Student: A tryptophan sits on the strands of this site, with polar and charged loops nearby. The target is a glutathione-dependent formaldehyde-activating enzyme from Alphaproteobacteria.

Target sequence: MLKGSCNCGAVSFTVKDGGQSVSACHCGQCRKQSGHHWASGYSQVENFTIEGEVRWFEASATAKRGFCPTCGCFLFWKAHDEDAMSFSLGVIDGPTGLKLQKHIFVADKGDYYDIADDVPHREH

Starting minibinder: GETMIEIIKVMMRMQRKRNRIERLEKGPEEDGARDLIFMLRDRLGDLEPRLRRLRRELARELAQ

Predicted complex (target, then binder):
Amino acid sequence: MLKGSCNCGAVSFTVKDGGQSVSACHCGQCRKQSGHHWASGYSQVENFTIEGEVRWFEASATAKRGFCPTCGCFLFWKAHDEDAMSFSLGVIDGPTGLKLQKHIFVADKGDYYDIADDVPHREH
Amino acid sequence: GETMIEIIKVMMRMQRKRNRIERLEKGPEEDGARDLIFMLRDRLGDLEPRLRRLRRELARELAQ
């Protein structure tokens, strides 16, 4: 079980089974929302317990991005009609016990950095 | 048993994702469809090893 919270503490959550697939997304939306590539896990929606108000940005016709309206902390990505939701690894309280398993959307990577690890890439 | 039920659940989740990918590829291009197809394929790939593990577990249970 992982426990996470936003920077100000107004939003918190627990998630079961969230560590089975962890990735860093290099797409433009992830970079804008998080300030760099976005490291995330995901789990089935019923495995989350969320406390506090999450504000949702309708990022496209197919997906929305959840953040804390008080401090701006980026927390969740949810595709509409999907049974799973992604969450930020960076907001997990304490040690996660997790390692990145892949980089995704690498074709959209910012030019200002290199990927220095041996973790597999998915272009898009 | 419980292992068989979980296998069926995983297989159904995989099939729903395949069906959704097919609909998105055949339908009109929508904002965000490319990103969603990618994420569905990525999550499909995560379910394959889980299914293999469950099938090995079932085989062990049936051998006892």

How does the binder sit?

Tutor: Its second helix lies across the target's Trp77, Ile104 and Phe105, while its first faces the target's acidic Glu82 and Asp83. Every structure and binding outcome here is computed, not measured.

Student: What does p.Arg34Ser do to the binder?

Tutor: Predicted binding is unchanged, so the start remains the running best. Arg34, in helix 2, only grazes the target's His124, and serine makes no lasting contact, so little seems at stake.

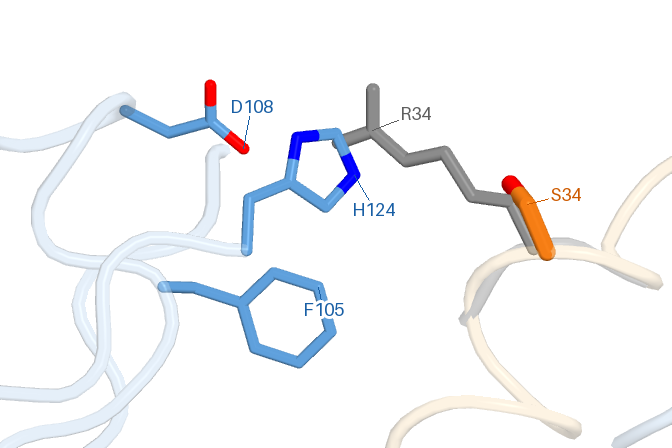
p.Arg34Ser near the target's Phe105 and His124, with the old side chain gray, the new one orange and target residues blue. These views use one predicted model apiece and draw its polar contacts as dashes; only those that persist from model to model count as bonds in the text.

Student: And p.Asp31Leu, in the loop between the helices?

Tutor: It scores below the start. Asp31 rests against the target's Ser60, whereas leucine merely brushes Ser60, Ala61 and Thr62. A short polar side chain may suit this turn better.

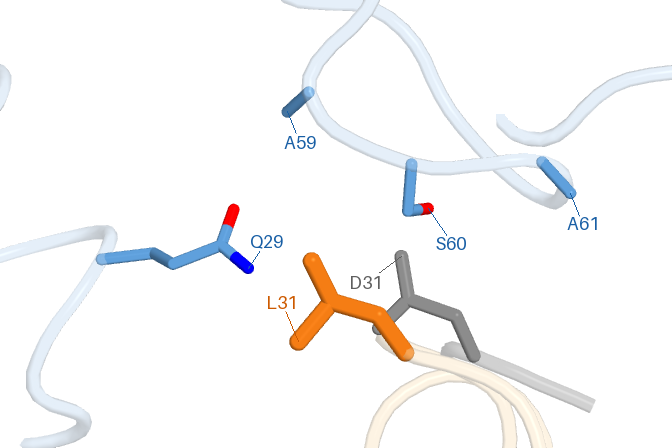
p.Asp31Leu with the target's Ala59, Ser60 and Ala61.

Student: What about p.Leu47Tyr, in helix 2?

Tutor: This variant comes out ahead in the prediction and becomes the running best. Leucine has no stable contact, but tyrosine just reaches the target's Tyr42 and Gln44, and the binder's Arg50 gains a hydrogen bond to the target's Gln20. The longer, polar-tipped ring may help settle this end.

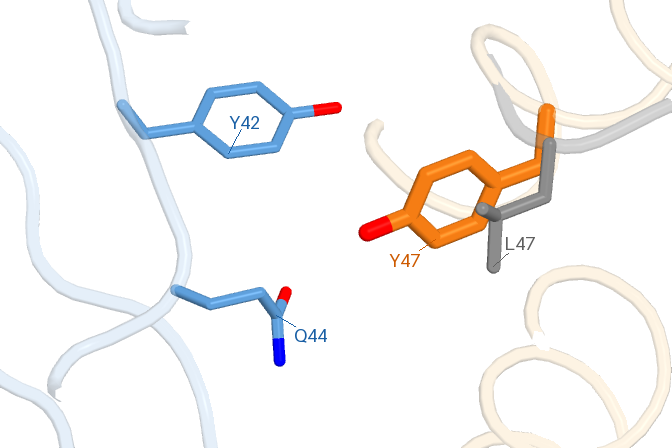
p.Leu47Tyr with the target's Tyr42 and Gln44.

Student: How does p.Lys17Arg fare, in helix 1?

Tutor: It is predicted to bind more weakly, and is set aside. Both residues form salt bridges with the target's Glu82 and Asp83, while the binder's Arg20 shifts its packing from Glu82 to Asp81. These contacts do not clearly explain the drop.

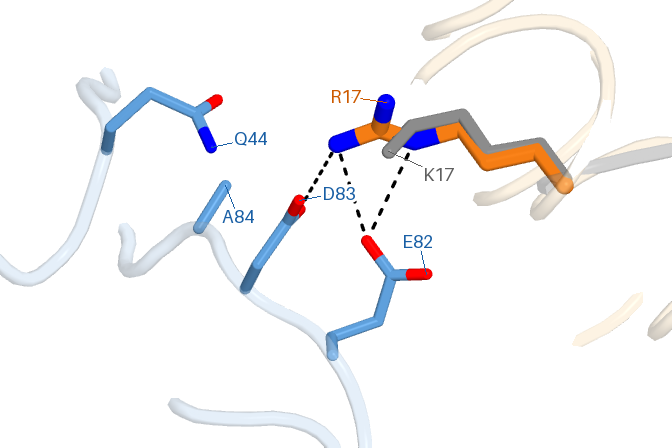
p.Lys17Arg with the target's Glu82 and Asp83.

Student: And p.Arg41Gln?

Tutor: It scores level with the running best, which stays. This helix 2 arginine has no regular partner, and glutamine only skims the target's Arg122, so the position looks peripheral.

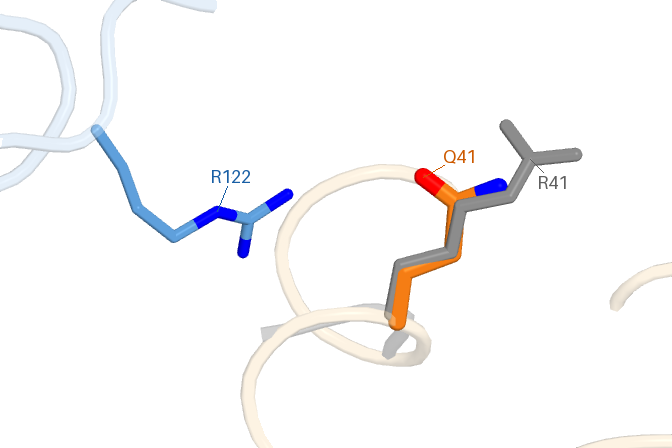
p.Arg41Gln with the target's Arg122.

Student: What happens with p.Lys17Arg + p.Arg20Met?

Tutor: Predicted binding is improved, and both changes enter the running best. Arg17 keeps the salt bridges and also presses against the target's Glu82. Position 20, along the same helix, gives up a salt bridge to Glu82 and a hydrogen bond to the His80 backbone, and methionine lies against Asp81 and Glu82. The binder's loop gains a backbone hydrogen bond to the target's Ala61.

Since Arg17 alone falls behind, methionine may relieve crowding between two arginines, though no variant tests it separately.

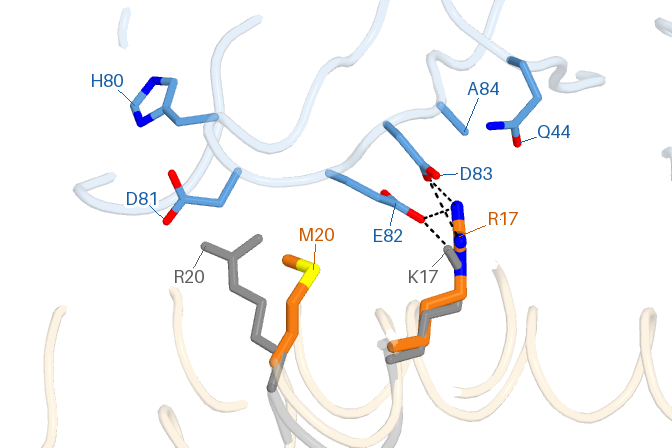
p.Lys17Arg + p.Arg20Met with the target's His80, Asp81, Glu82 and Asp83.

Student: What about p.Arg16Lys?

Tutor: The prediction shows no real difference, so Arg16 stays in helix 1. It hydrogen-bonds to the target's Asp81 backbone and touches Asp83, while lysine lies against Glu82 and Asp83. Either positive side chain seems to suit this acidic loop.

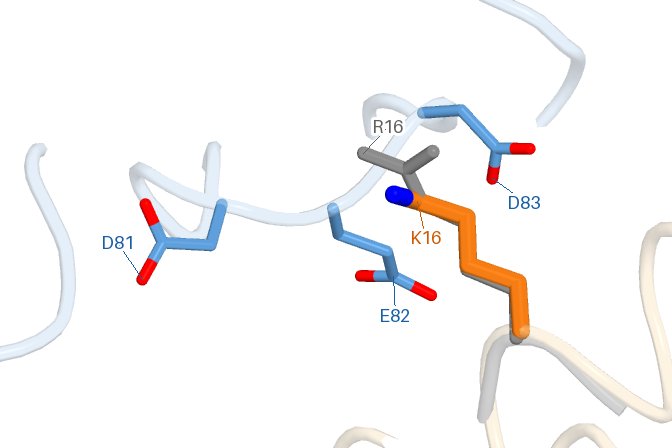
p.Arg16Lys with the target's Asp81, Glu82 and Asp83.

Student: And p.Arg13Trp, a turn earlier?

Tutor: It is predicted to bind more tightly and becomes the running best. Both side chains rest on the target's Gln44, but now the binder's Tyr47 packs against the target's Tyr42, and its Arg50 against Gln20. The broad ring may firm up the surrounding packing, even though the binder's Glu6 comes near the target's similarly charged Asp17.

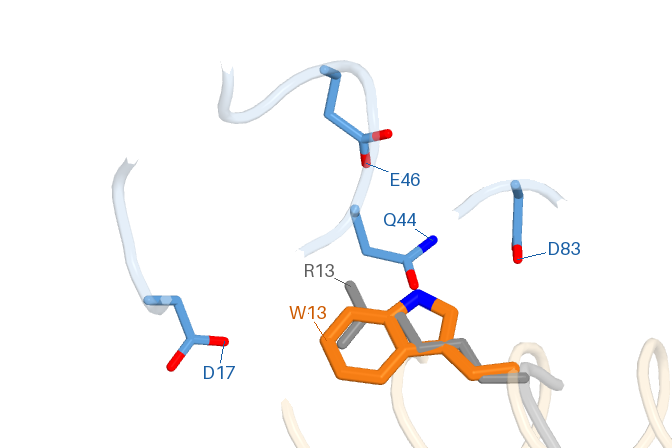
p.Arg13Trp with the target's Asp17, Gln44 and Asp83.

Student: What does p.Arg50Gln do, in helix 2?

Tutor: Predicted binding is reduced, so Arg50 stays. It forms a salt bridge with the target's Asp17 and a hydrogen bond with Gln20, whereas glutamine hardly reaches Gln20. Length and charge probably both matter.

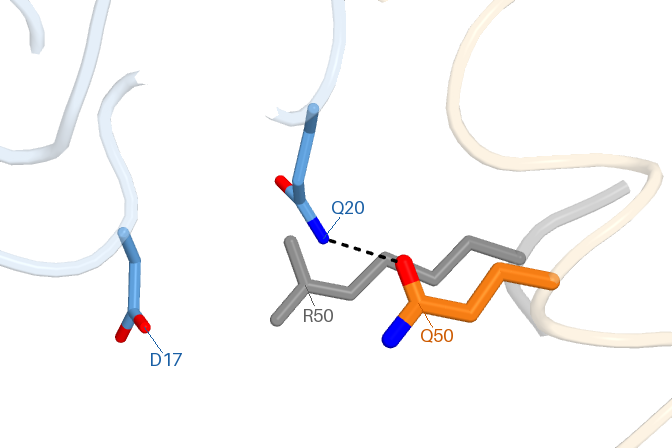
p.Arg50Gln with the target's Asp17 and Gln20.

Student: And p.Asp46Met, on the same helix?

Tutor: It comes out behind in the prediction. Asp46 hydrogen-bonds to the target's Ser21 and Tyr42 and pairs with Lys102. Methionine still touches Ser21 and Lys102 but makes none of those bonds, and new hydrogen bonds elsewhere apparently fail to compensate.

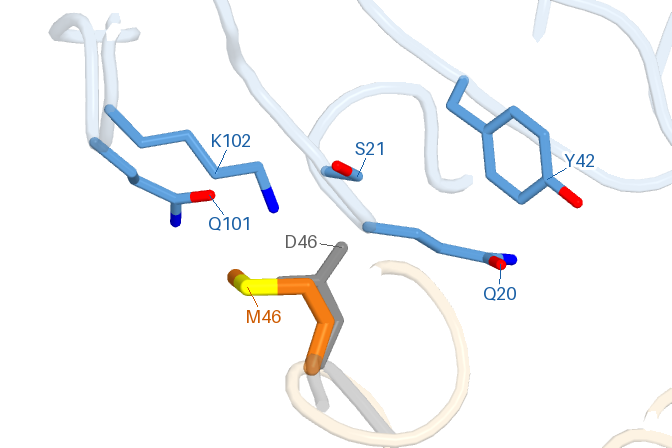
p.Asp46Met with the target's Ser21, Tyr42 and Lys102.

Student: How about p.Arg43Gly?

Tutor: It scores far below the running best, and the binder cannot be placed reliably. Arg43 lies against the target's Tyr42, forms a salt bridge with Glu82 and hydrogen-bonds to Ser86. Glycine has no side chain for any of this and may also loosen helix 2.

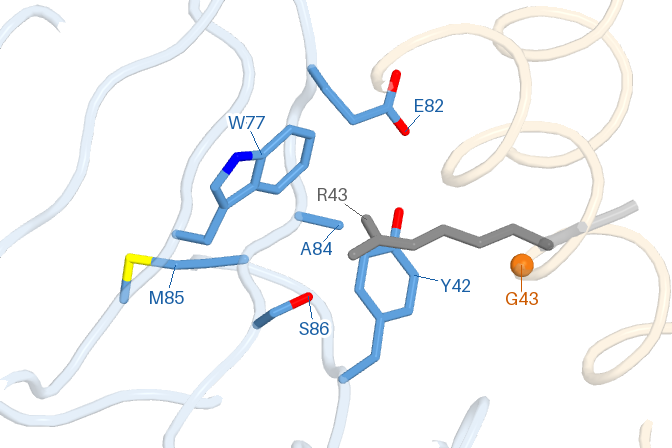
p.Arg43Gly with the target's Tyr42, Glu82 and Ser86.

Student: And p.Met39Ile?

Tutor: Predicted binding is about the same, and Met39 is kept. From helix 2 it covers the target's Trp77, Ile104 and Phe105. Isoleucine loses Ile104 but retains both rings, which seems to be enough hydrophobic contact.

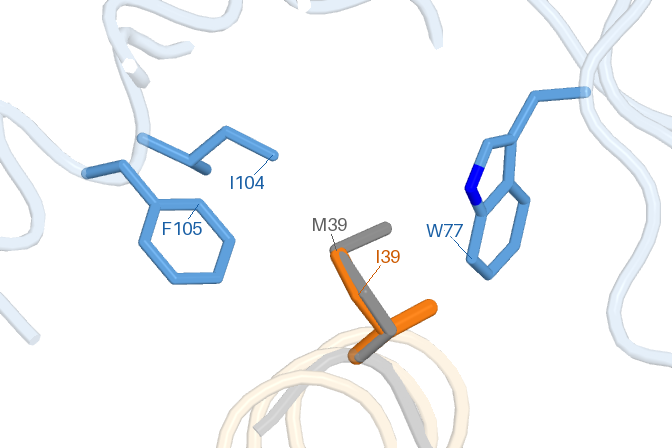
p.Met39Ile with the target's Trp77, Ile104 and Phe105.

Student: What about p.Leu36Tyr + p.Phe38Tyr, also in helix 2?

Tutor: The pair is predicted to impair binding severely, leaving no trustworthy model of the complex. In the running best, Leu36 fits against the target's Thr62 and Ala79, and Phe38 against Ile104, Phe105, Arg122 and His124. Extra bulk or a buried hydroxyl could be responsible, but neither change can be singled out.

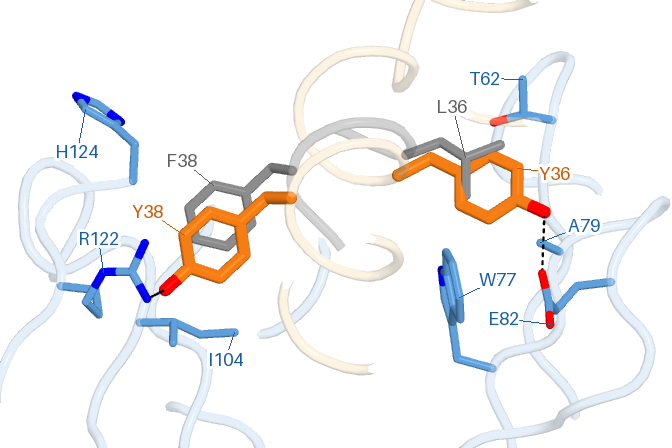
p.Leu36Tyr + p.Phe38Tyr with the target's Thr62, Ala79, Ile104, Arg122 and His124.

Student: And p.Arg34Ala?

Tutor: It ties with the running best in the prediction and is not adopted. Like serine, alanine drops the faint contact with the target's His124, again suggesting that it contributes little.

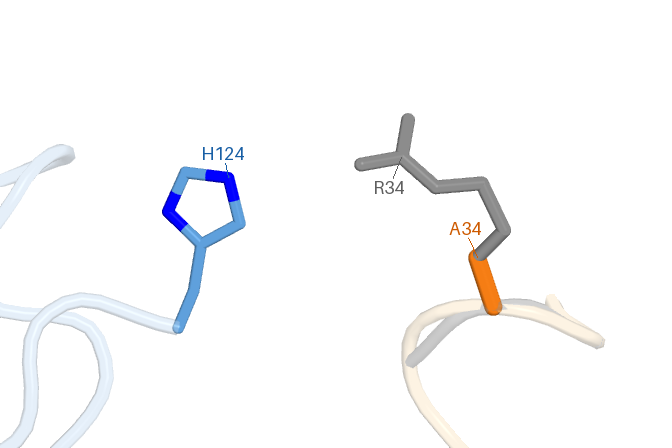
p.Arg34Ala with the target's His124.

Student: What does p.Tyr47Lys do?

Tutor: This variant is predicted to bind more weakly, so Tyr47 remains. Its ring lies against the target's Gln20 and Tyr42, while lysine offers only a hydrogen bond to Gln20. With leucine also scoring below tyrosine, a ring looks useful here.

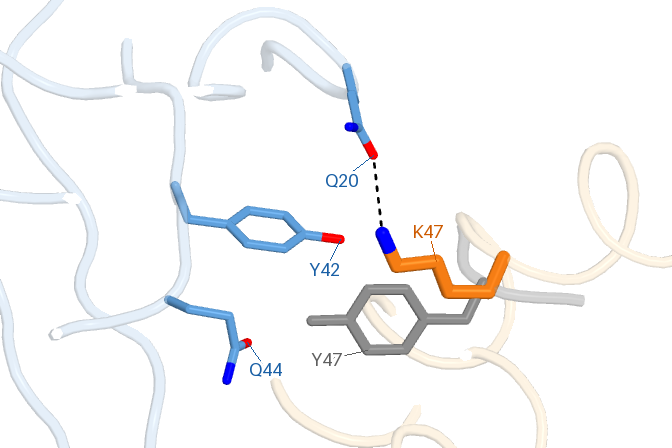
p.Tyr47Lys with the target's Gln20, Tyr42 and Gln44.

Student: And p.Trp13Gln?

Tutor: It scores below the running best. Glutamine still meets the target's Gln44, but the binder's Tyr47 loses its packing on the target's Tyr42. Arginine lacks that support too, so tryptophan's benefit may be partly indirect.

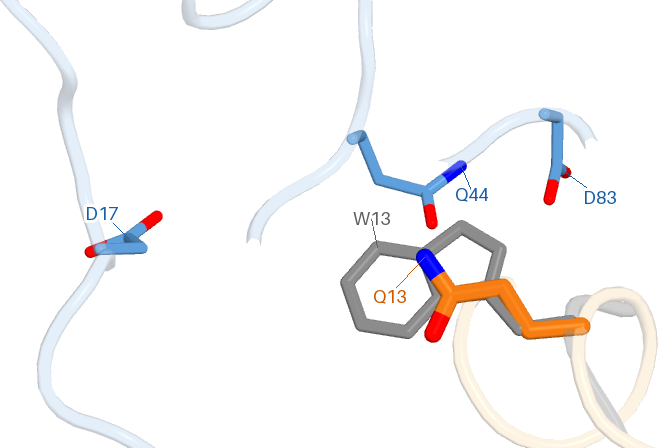
p.Trp13Gln with the target's Asp17, Gln44 and Asp83.

Student: How does p.Glu30Arg fare, in the loop?

Tutor: Predicted binding is reduced, and Glu30 stays. It touches the target's Thr62, while arginine finds no partner. The binder's Asp31 and Gly32 also lose their backbone hydrogen bonds to the target's Ala61 and Thr62, suggesting that the whole loop is disturbed.

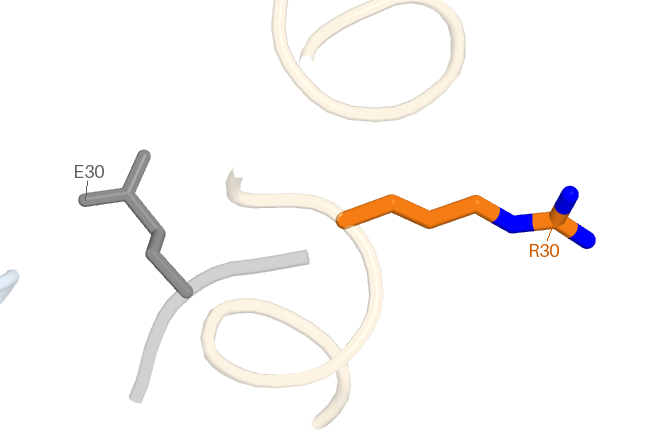
p.Glu30Arg, with the old binder laid onto the new pose and no target residue close enough to draw.

Student: And p.Met20Ile?

Tutor: Predicted binding is essentially unchanged, so Met20 is retained. Isoleucine keeps the contact with the target's Asp81 and loses Glu82. Either nonpolar residue appears acceptable beside the binder's Arg17.

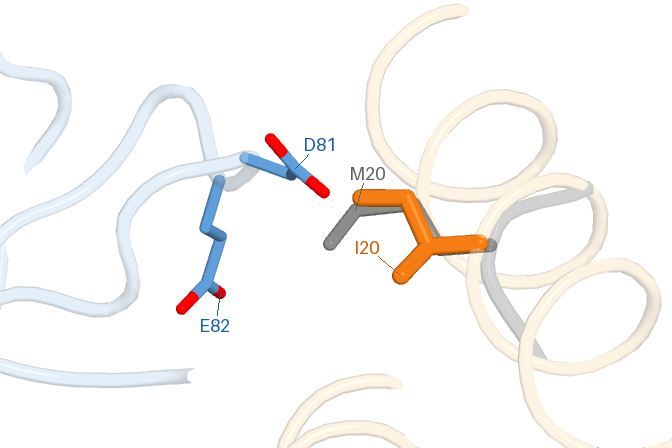
p.Met20Ile with the target's Asp81 and Glu82.

Student: Which design is best overall?

Tutor: The one carrying p.Arg13Trp + p.Lys17Arg + p.Arg20Met + p.Leu47Tyr. It scores far above the start, with a confidently modelled interface.

Final sequence: GETMIEIIKVMMWMQRRRNMIERLEKGPEEDGARDLIFMLRDRLGDYEPRLRRLRRELARELAQ

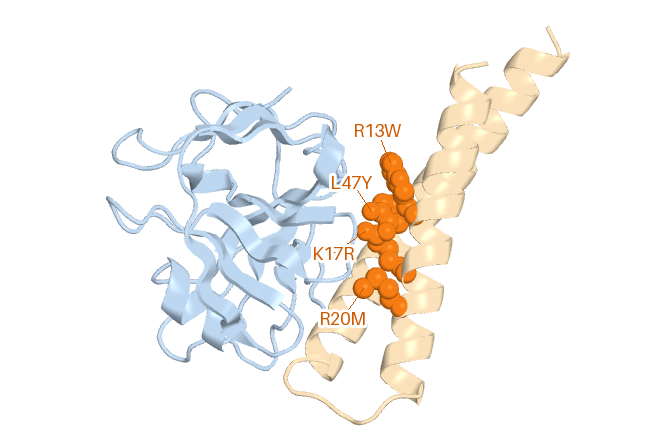
The final complex, with the target pale blue, the binder pale orange and side chains that differ from the start as orange spheres.

Student: What does this target want from a binder?

Tutor: The predictions favor a hydrophobic patch on helix 2, made of Leu36, Phe38 and methionine or isoleucine at 39, facing the target's Ala79, Trp77, Ile104 and Phe105. Beside it they favor matched charges: the binder's Arg43, Asp46 and Arg50 meet the target's Glu82, Lys102 and Asp17, respectively. The binder's Asp42 also pairs with the target's Lys102 and Arg122, though no variant tests it.

They favor rings at binder positions 13 and 47, near the target's Gln44 and Tyr42. Facing the acidic loop, they favor positive side chains at 16 and 17, with a nonpolar residue at 20 when 17 is arginine. Positions 34 and 41 tolerate the changes tried.

They argue against removing the charged side chains at 43, 46 or 50, placing tyrosines at 36 and 38 together, or disturbing Glu30 and Asp31 in the binder's loop.